# Designing a nanobody against a bacterial GFA family protein

This site on a bacterial GFA family protein mixes aromatic rings and small nonpolar side chains with charged glutamates. A binder has to cover the greasy surfaces while leaving the polar groups either a partner or access to water.

Target sequence: MAAGRCLCGGVRYEIAGELAQPIACHCSQCARTSGNFAAMAACKSEDLRLSAAETLRWYQSSENAQRGFCSRCGGNLFWKTVPGVETYVTVGTLDRPTGLRLSEHIYVGSKSDFYDLTDGLPQKHEW

Starting nanobody: EVQLVESGGGLVQPGGSLRLSCAASGFTYVIIGDSWVRQAPGKGLEWIGRINFFGDKKYNPSLKSLVTISRDNSKNTLYLQMNSLRAEDTATYYCAREVAIFPFGNRRSREKELYWGQGTTVTVSS

Backbone model:
């Protein structure tokens, strides 16, 4: 069972199921919310359990998507569609060791100019 | 059960305008993008355009000045506005939806699935 938290611990979660291998999303929203890009791993929303949610807030980042973050420390933890059955967790918020490896890059067509992708992983212009 | 249903086709005079609708239902996976495609009688499929998850639009360059794709997420409906219609725009018009399928287990890569509607027929004739 994987578990994670924001920096301050105001948001804590457990995942009672499988996590997919992470993807790195380079879209402009992920750049602005995560500082560079977001490495995210999907789980079934029904498997995500919040053990602390005191500081959890949701931002409607597009008509059908919400981003969960900690209002105290600013940590970005979650992305999900509404409606939808999957939640993506920001893998940097997972407790180590994660046992996960980055599998691909998406939205490289809008990637920021200040870094290069050199890891040899698949790169997709959009998703 | 996922479903895409096109509507709004019919007979229209040359120079006229028409708006097609594509009502979507039952989709629970991440929607990567929606497209309009047409097929004139006896011809192959012709891509019209696409609107992605973020609302970015791309069009077939030969049709760009004639069509506009839009989406109303509150109604789960995709639209195709067509203006200055000509006889060569006579076709069956389809919407298509691409979703990201999340294969849990030992699979490392995401799969995509493409869903099609049944089509709506547009006839441009005087």
């Amino acid at each position: 069972m994987a578990a994670g938290r924001c920096l301050c611990g105001g948001v804590r979660y457990e995942i009672a199921g499988e996590l997919a291998q992470p993807i790195a999303c380079h879209c402009s929203q992920c750049a602005r919310t995560s500082g560079n890009f977001a490495a995210m791993a999907a789980c079934k929303s029904e498997d995500l359990r919040l053990s602390a949610a005191e500081t959890l807030r949701w931002y409607q980042s597009s008509e059908n998507a919400q981003r969960g973050f900690c209002s105290r420390c600013g940590g970005n933890l979650f992305w999900k569609t509404v409606p939808g059955v999957e939640t993506y967790v920001t893998v940097g918020t997972l407790d180590r060791p994660t046992g996960l490896r980055l599998s691909e890059h998406i939205y490289v067509g809008s990637k920021s100019d200040f870094y290069d992708l050199t890891d040899g992983l698949p790169q997709k212009h959009e998703w | 059960e996922v479903q895409l249903v096109e509507s709004g086709g019919g007979l229209v005079q040359p120079g006229g305008s028409l708006r097609l609708s594509c009502a979507a239902s039952g989709f629970t996976y991440v929607i990567i993008g929606d497209s309009w495609v047409r097929q004139a009688p006896g011809k192959g499929l012709e891509w019209i355009g696409r609107i992605n998850f973020f609302g970015d639009k791309k069009y077939n360059p030969s049709l760009k000045s004639l069509v506009t794709i839009s989406r109303d997420n509150s109604k789960n409906t995709l639209y195709l506005q067509m203006n200055s219609l000509r006889a060569e725009d006579t076709a069956t018009y389809y919407c298509a939806r691409e979703v990201a399928i999340f294969p849990f287990g030992n699979r490392r890569s995401r799969e995509k699935e493409l869903y099609w509607g049944q089509g709506t027929t547009v006839t441009v004739s005087s």

Residues are numbered sequentially along each chain, without an antibody numbering scheme. Nothing here is measured: the structures are computed, and every effect on binding is a judgment drawn from those predictions. Each variant is built on, and compared with, the best design so far, called the working design. All substitutions are in the binder.

1. Q: What does T28V, in CDR1, do?

A: Predicted binding is improved, and Val28 enters the working design. Like threonine, it rests against target Val85 and shares a backbone hydrogen bond with it, while binder Tyr29 now reaches Val85 too. Exchanging a hydroxyl for a methyl probably suits this nonpolar neighbor.

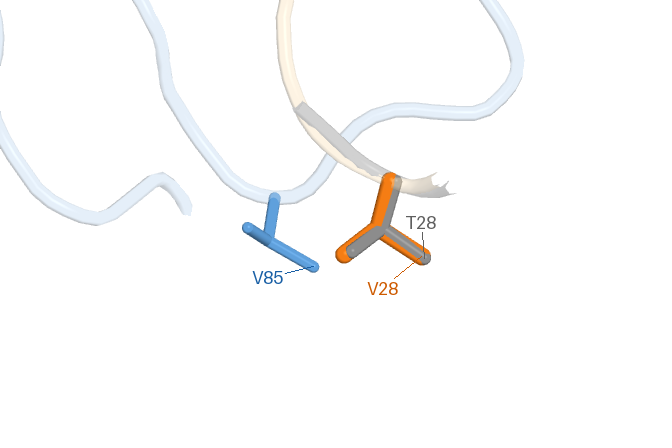
T28V beside target Val85, with the old side chain in gray, the new one in orange and the target in blue. Each close-up shows one of several predicted models, with close polar atoms joined by dashes; a bond that most other predictions lack is treated as absent in the text.

2. Q: How does F102K, in CDR3, fare?

A: Predicted binding is essentially unchanged, so Phe102 stays. Its ring lies against target Ala20, Ala42 and Tyr88, whereas lysine only grazes target Glu86. Those ring contacts seem to add little overall.

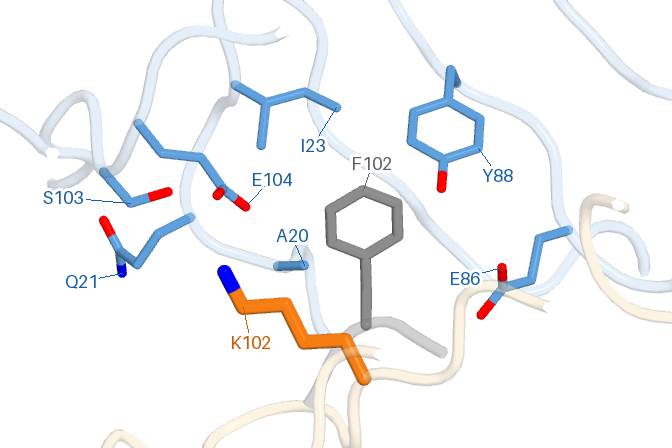
F102K with target Ala20, Glu86 and Tyr88.

3. Q: What follows from F54I, in CDR2?

A: The variant is a poorer predicted binder and is dropped. Phenylalanine spans target Cys27, Gln29 and Tyr107, but isoleucine reaches only Tyr107, and binder Ala100 also loses target Trp127. A new backbone hydrogen bond from binder Asn73 to target Glu63 apparently cannot make up for the lost coverage.

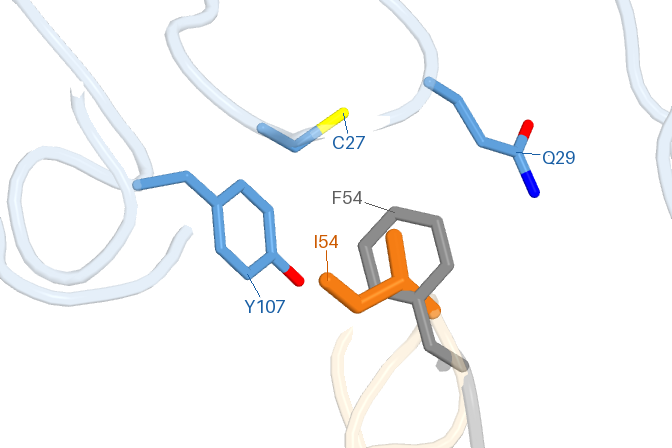
F54I with target Cys27, Gln29 and Tyr107.

4. Q: What happens when F104W enlarges a CDR3 ring?

A: It is predicted to be tolerated without benefit, and is not kept. Tryptophan retains contact with target Glu18, Ala42 and Cys43, adds Ala20 and Lys44, and hydrogen-bonds to Glu86. A wider footprint need not mean stronger predicted binding.

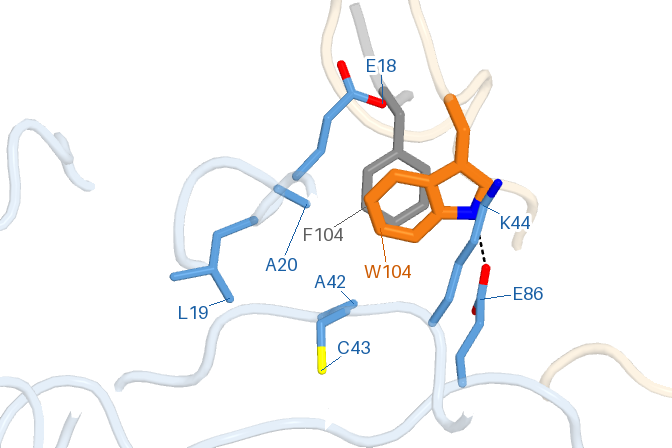
F104W with target Glu18, Ala20, Ala42, Cys43, Lys44 and Glu86.

5. Q: What about F102R and F104Y together in CDR3?

A: The pair is predicted to be advantageous, and both carry forward. Arg102 only skims the target residues that phenylalanine covered. Tyr104 keeps target Glu18 and Cys43, trades Ala42 for Leu19 and Ala20, and hydrogen-bonds to Glu86. Since the substitutions arrive together, neither can take sole credit.

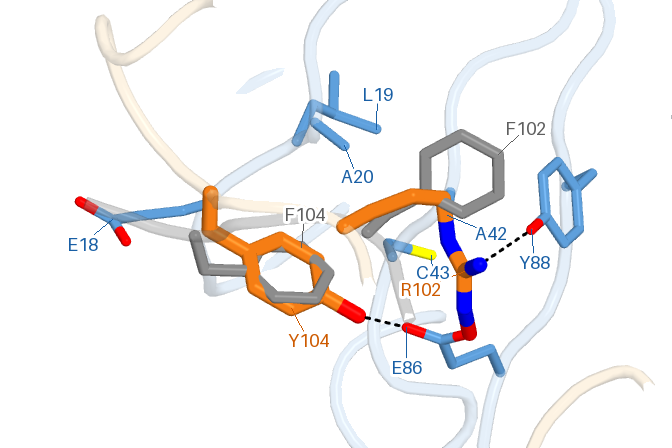
F102R and F104Y with target Glu18, Leu19, Ala20, Glu86 and Tyr88.

6. Q: How does I32D in CDR1 combine with R102Y and R108K in CDR3?

A: Predicted binding is greatly reduced, and the working design stands. The variant cannot be placed reliably, so its contacts are unknown. Beforehand, binder Ile32 lies against target Trp127, while binder Arg102 and Arg108 make little or no contact. Putting a charge beside that ring may be costly, but the cause is not isolated.

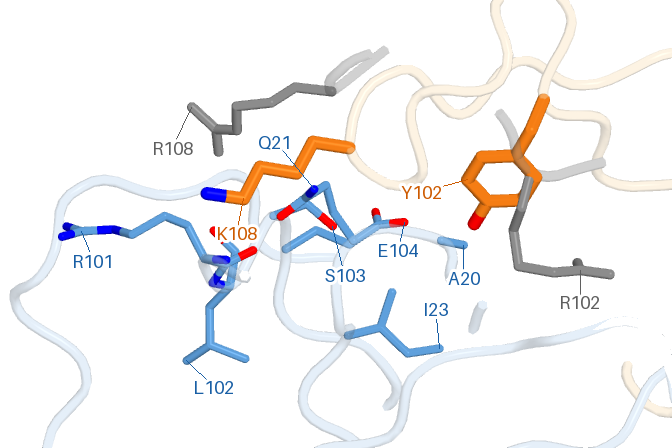
R102Y and R108K, laid onto the earlier design's pose, with target Ala20, Gln21, Ile23 and Glu104.

7. Q: What does R102T do on its own in CDR3?

A: This is a better predicted binder and becomes the working design. Arginine's glancing contacts give way to a hydrogen bond from Thr102 to target Glu86, suggesting that a short hydroxyl side chain fits here. Binder Lys112 also no longer sits near target Lys124, which may relieve repulsion.

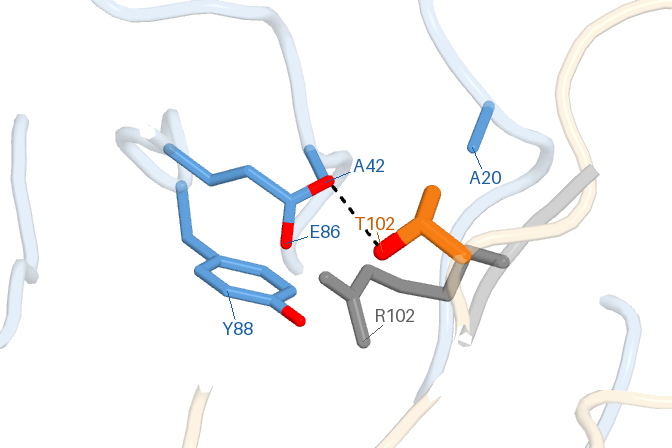
R102T with target Ala20, Ala42, Glu86 and Tyr88.

8. Q: What comes of F54L in CDR2 with T102F and R110S in CDR3?

A: The variant is expected to be a much weaker binder and is set aside. Leu54 still touches target Cys27 and Tyr107. Phe102 exchanges the hydrogen bond to target Glu86 for contact with Ala20 and Ala42. Ser110 gives up arginine's contact with target Ile23 and salt bridge to Glu104, hydrogen-bonding instead to target Glu104 and Trp127. Any of these changes could contribute.

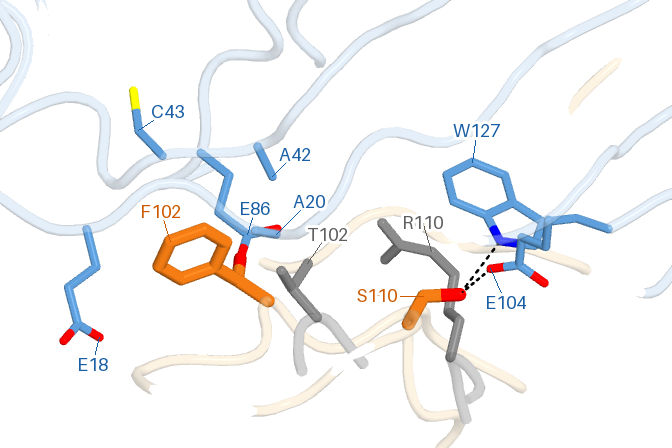
T102F and R110S with target Ala20, Ala42, Glu86, Glu104 and Trp127.

9. Q: And V30M in CDR1, with R107L and R110P in CDR3?

A: The combination is predicted to be severely damaging and is discarded. No trustworthy pose emerges. In the working design, binder Val30 meets target Trp79 and Trp127, binder Arg110 forms its salt bridge, and binder Arg107 has no consistent partner. Methionine might crowd the rings, or proline might distort the loop.

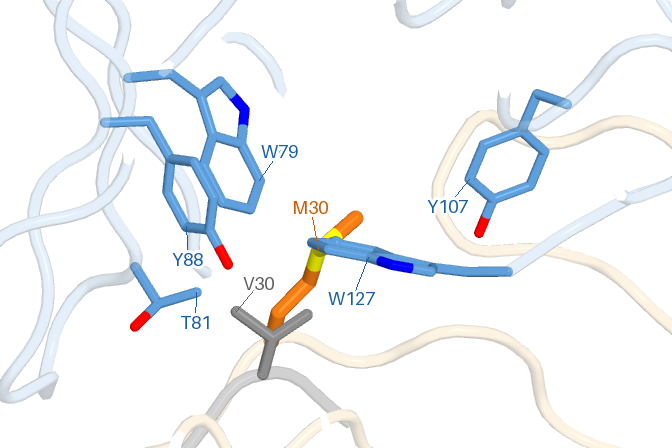
V30M with target Trp79, Thr81, Tyr88, Tyr107 and Trp127.

10. Q: What is the effect of Y29N in CDR1, with P103L and R110S in CDR3?

A: The variant is predicted to bind better, and all three are kept. Asn29 loses tyrosine's contacts with target Val85 and Glu86, and Leu103, like proline, only brushes target Ala20. Ser110 again replaces the salt bridge with hydrogen bonds to target Glu104 and Trp127. Nearby, binder Thr102 settles against target Glu86, while binder Tyr104 gains contact with target Leu19 and a hydrogen bond to the target's Lys44 backbone. The loop may seat better, though no single substitution can be credited.

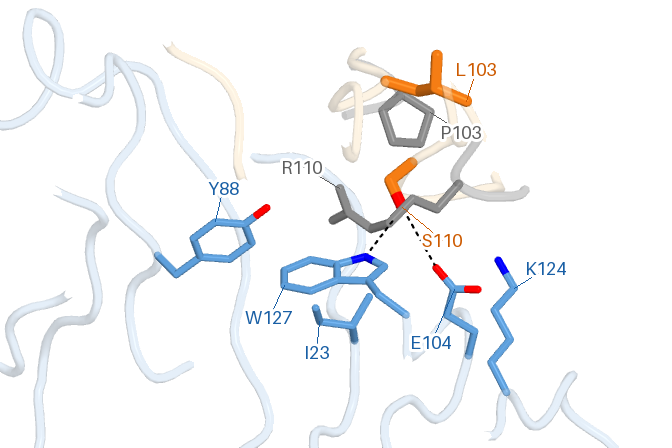
P103L and R110S with target Ile23, Tyr88, Glu104 and Trp127.

11. Q: What happens when N106E adds a negative charge to CDR3?

A: Predicted binding stays about the same, and Asn106 remains. Either side chain scarcely reaches target Gln21, so the charge probably faces mostly water.

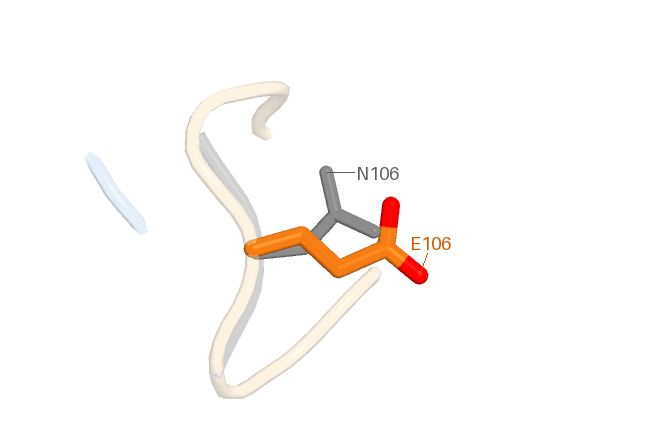
N106E, with no target residue close enough to be drawn.

12. Q: How does T102F fare alone in CDR3?

A: It is predicted to bind worse, so Thr102 stays. The ring contacts target Ala20, Ala42, Tyr88 and Trp127, but the hydrogen bond to Glu86 disappears, as does the one from binder Tyr104 to target Lys44. Threonine's compact, polar fit appears to be worth more than added nonpolar contact.

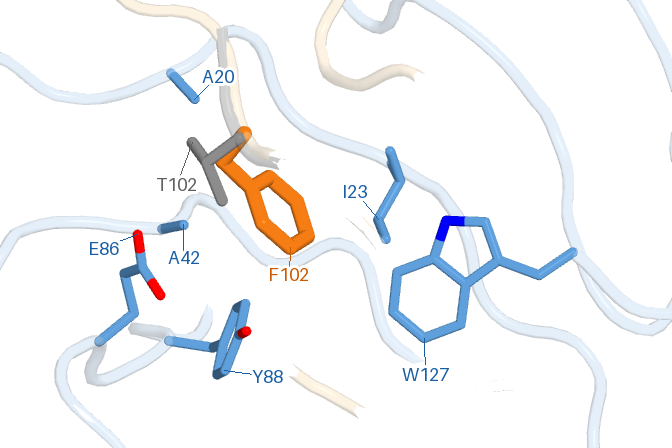
T102F with target Ala20, Ala42, Glu86, Tyr88 and Trp127.

13. Q: What does Y104R do in CDR3?

A: It gives a far poorer predicted binder and is not kept. Tyrosine lies across target Glu18, Leu19, Ala20, Cys43 and Lys44 and hydrogen-bonds to Lys44 and Glu86. Arginine finds no lasting partner despite those glutamates, and binder Ser109 loses its hydrogen bonds to target Ser103 and Glu104. The ring probably anchors the loop.

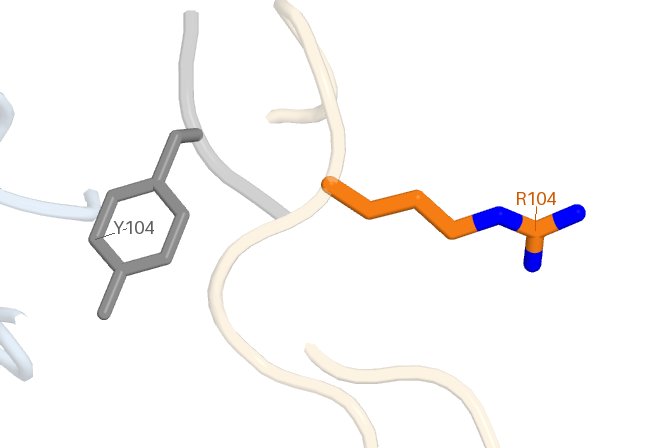
Y104R, with the old binder laid onto the new pose.

14. Q: And Y104F, at the same position?

A: It is predicted to be tolerated with no gain, so Tyr104 remains. Phenylalanine lacks tyrosine's hydrogen bonds but still covers target Glu18, Leu19, Ala20 and Cys43. The ring therefore seems to matter more than the hydroxyl.

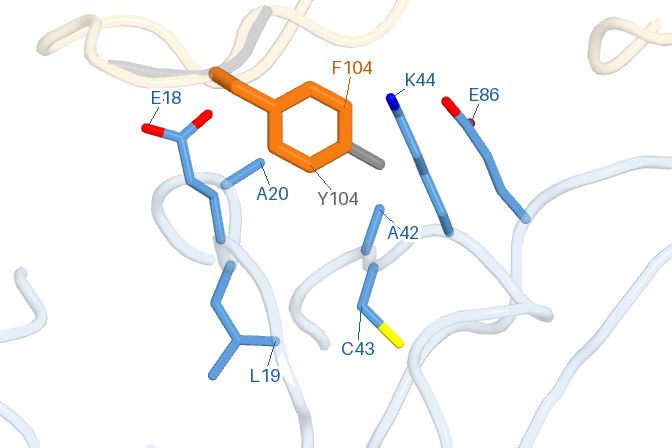
Y104F with target Glu18, Leu19, Ala20, Cys43, Lys44 and Glu86.

15. Q: What happens when R107S removes a positive charge from CDR3?

A: Predicted binding is effectively unchanged, and Arg107 is retained. Both side chains make only faint contact with target Gln21 and Ser103, suggesting a peripheral position.

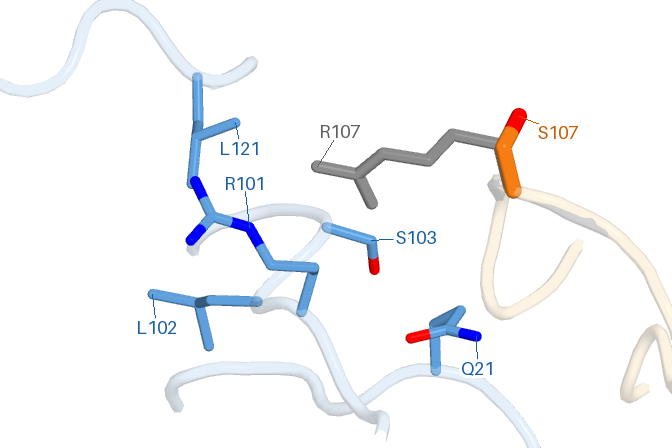
R107S with target Gln21, Arg101, Leu102, Ser103 and Leu121.

The best design overall is variant 10, carrying T28V, Y29N, F102T, P103L, F104Y and R110S. It is expected to be a much stronger binder than the starting nanobody, and its interface is modelled with confidence.

Final sequence: EVQLVESGGGLVQPGGSLRLSCAASGFVNVIIGDSWVRQAPGKGLEWIGRINFFGDKKYNPSLKSLVTISRDNSKNTLYLQMNSLRAEDTATYYCAREVAITLYGNRRSSEKELYWGQGTTVTVSS

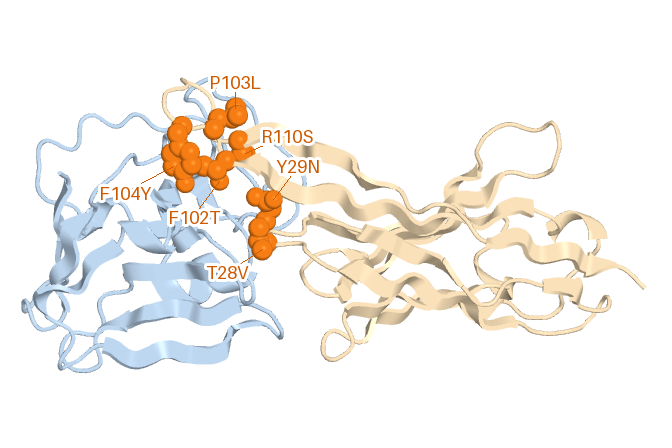
The final complex, with the target in pale blue, the binder in pale orange and side chains that differ from the start as orange spheres.

For this target, the predictions favor an aromatic ring at binder position 104, lying over target Glu18 to Ala20 and Cys43, and phenylalanine at binder position 54, spanning target Cys27, Gln29 and Tyr107. They also favor binder Val28 against target Val85, and the small hydrogen-bonding Thr102 facing target Glu86.

Other binder residues support the modelled interface without having been varied alone. Val30, Ile32, Phe53 and Ala100 supply nonpolar surface around target Trp79 and Trp127. Arg50, Asn52, Asn73, Ser109 and Ser110 give the target's glutamates polar partners, and Lys112 hydrogen-bonds to the target's Trp127 backbone.

Binder positions 106 and 107 appear permissive. The predictions discourage arginine at 104, isoleucine at 54 and phenylalanine in place of Thr102. Aspartate at 32, methionine at 30 and proline at 110 also call for caution, though the evidence against them comes only from combined substitutions.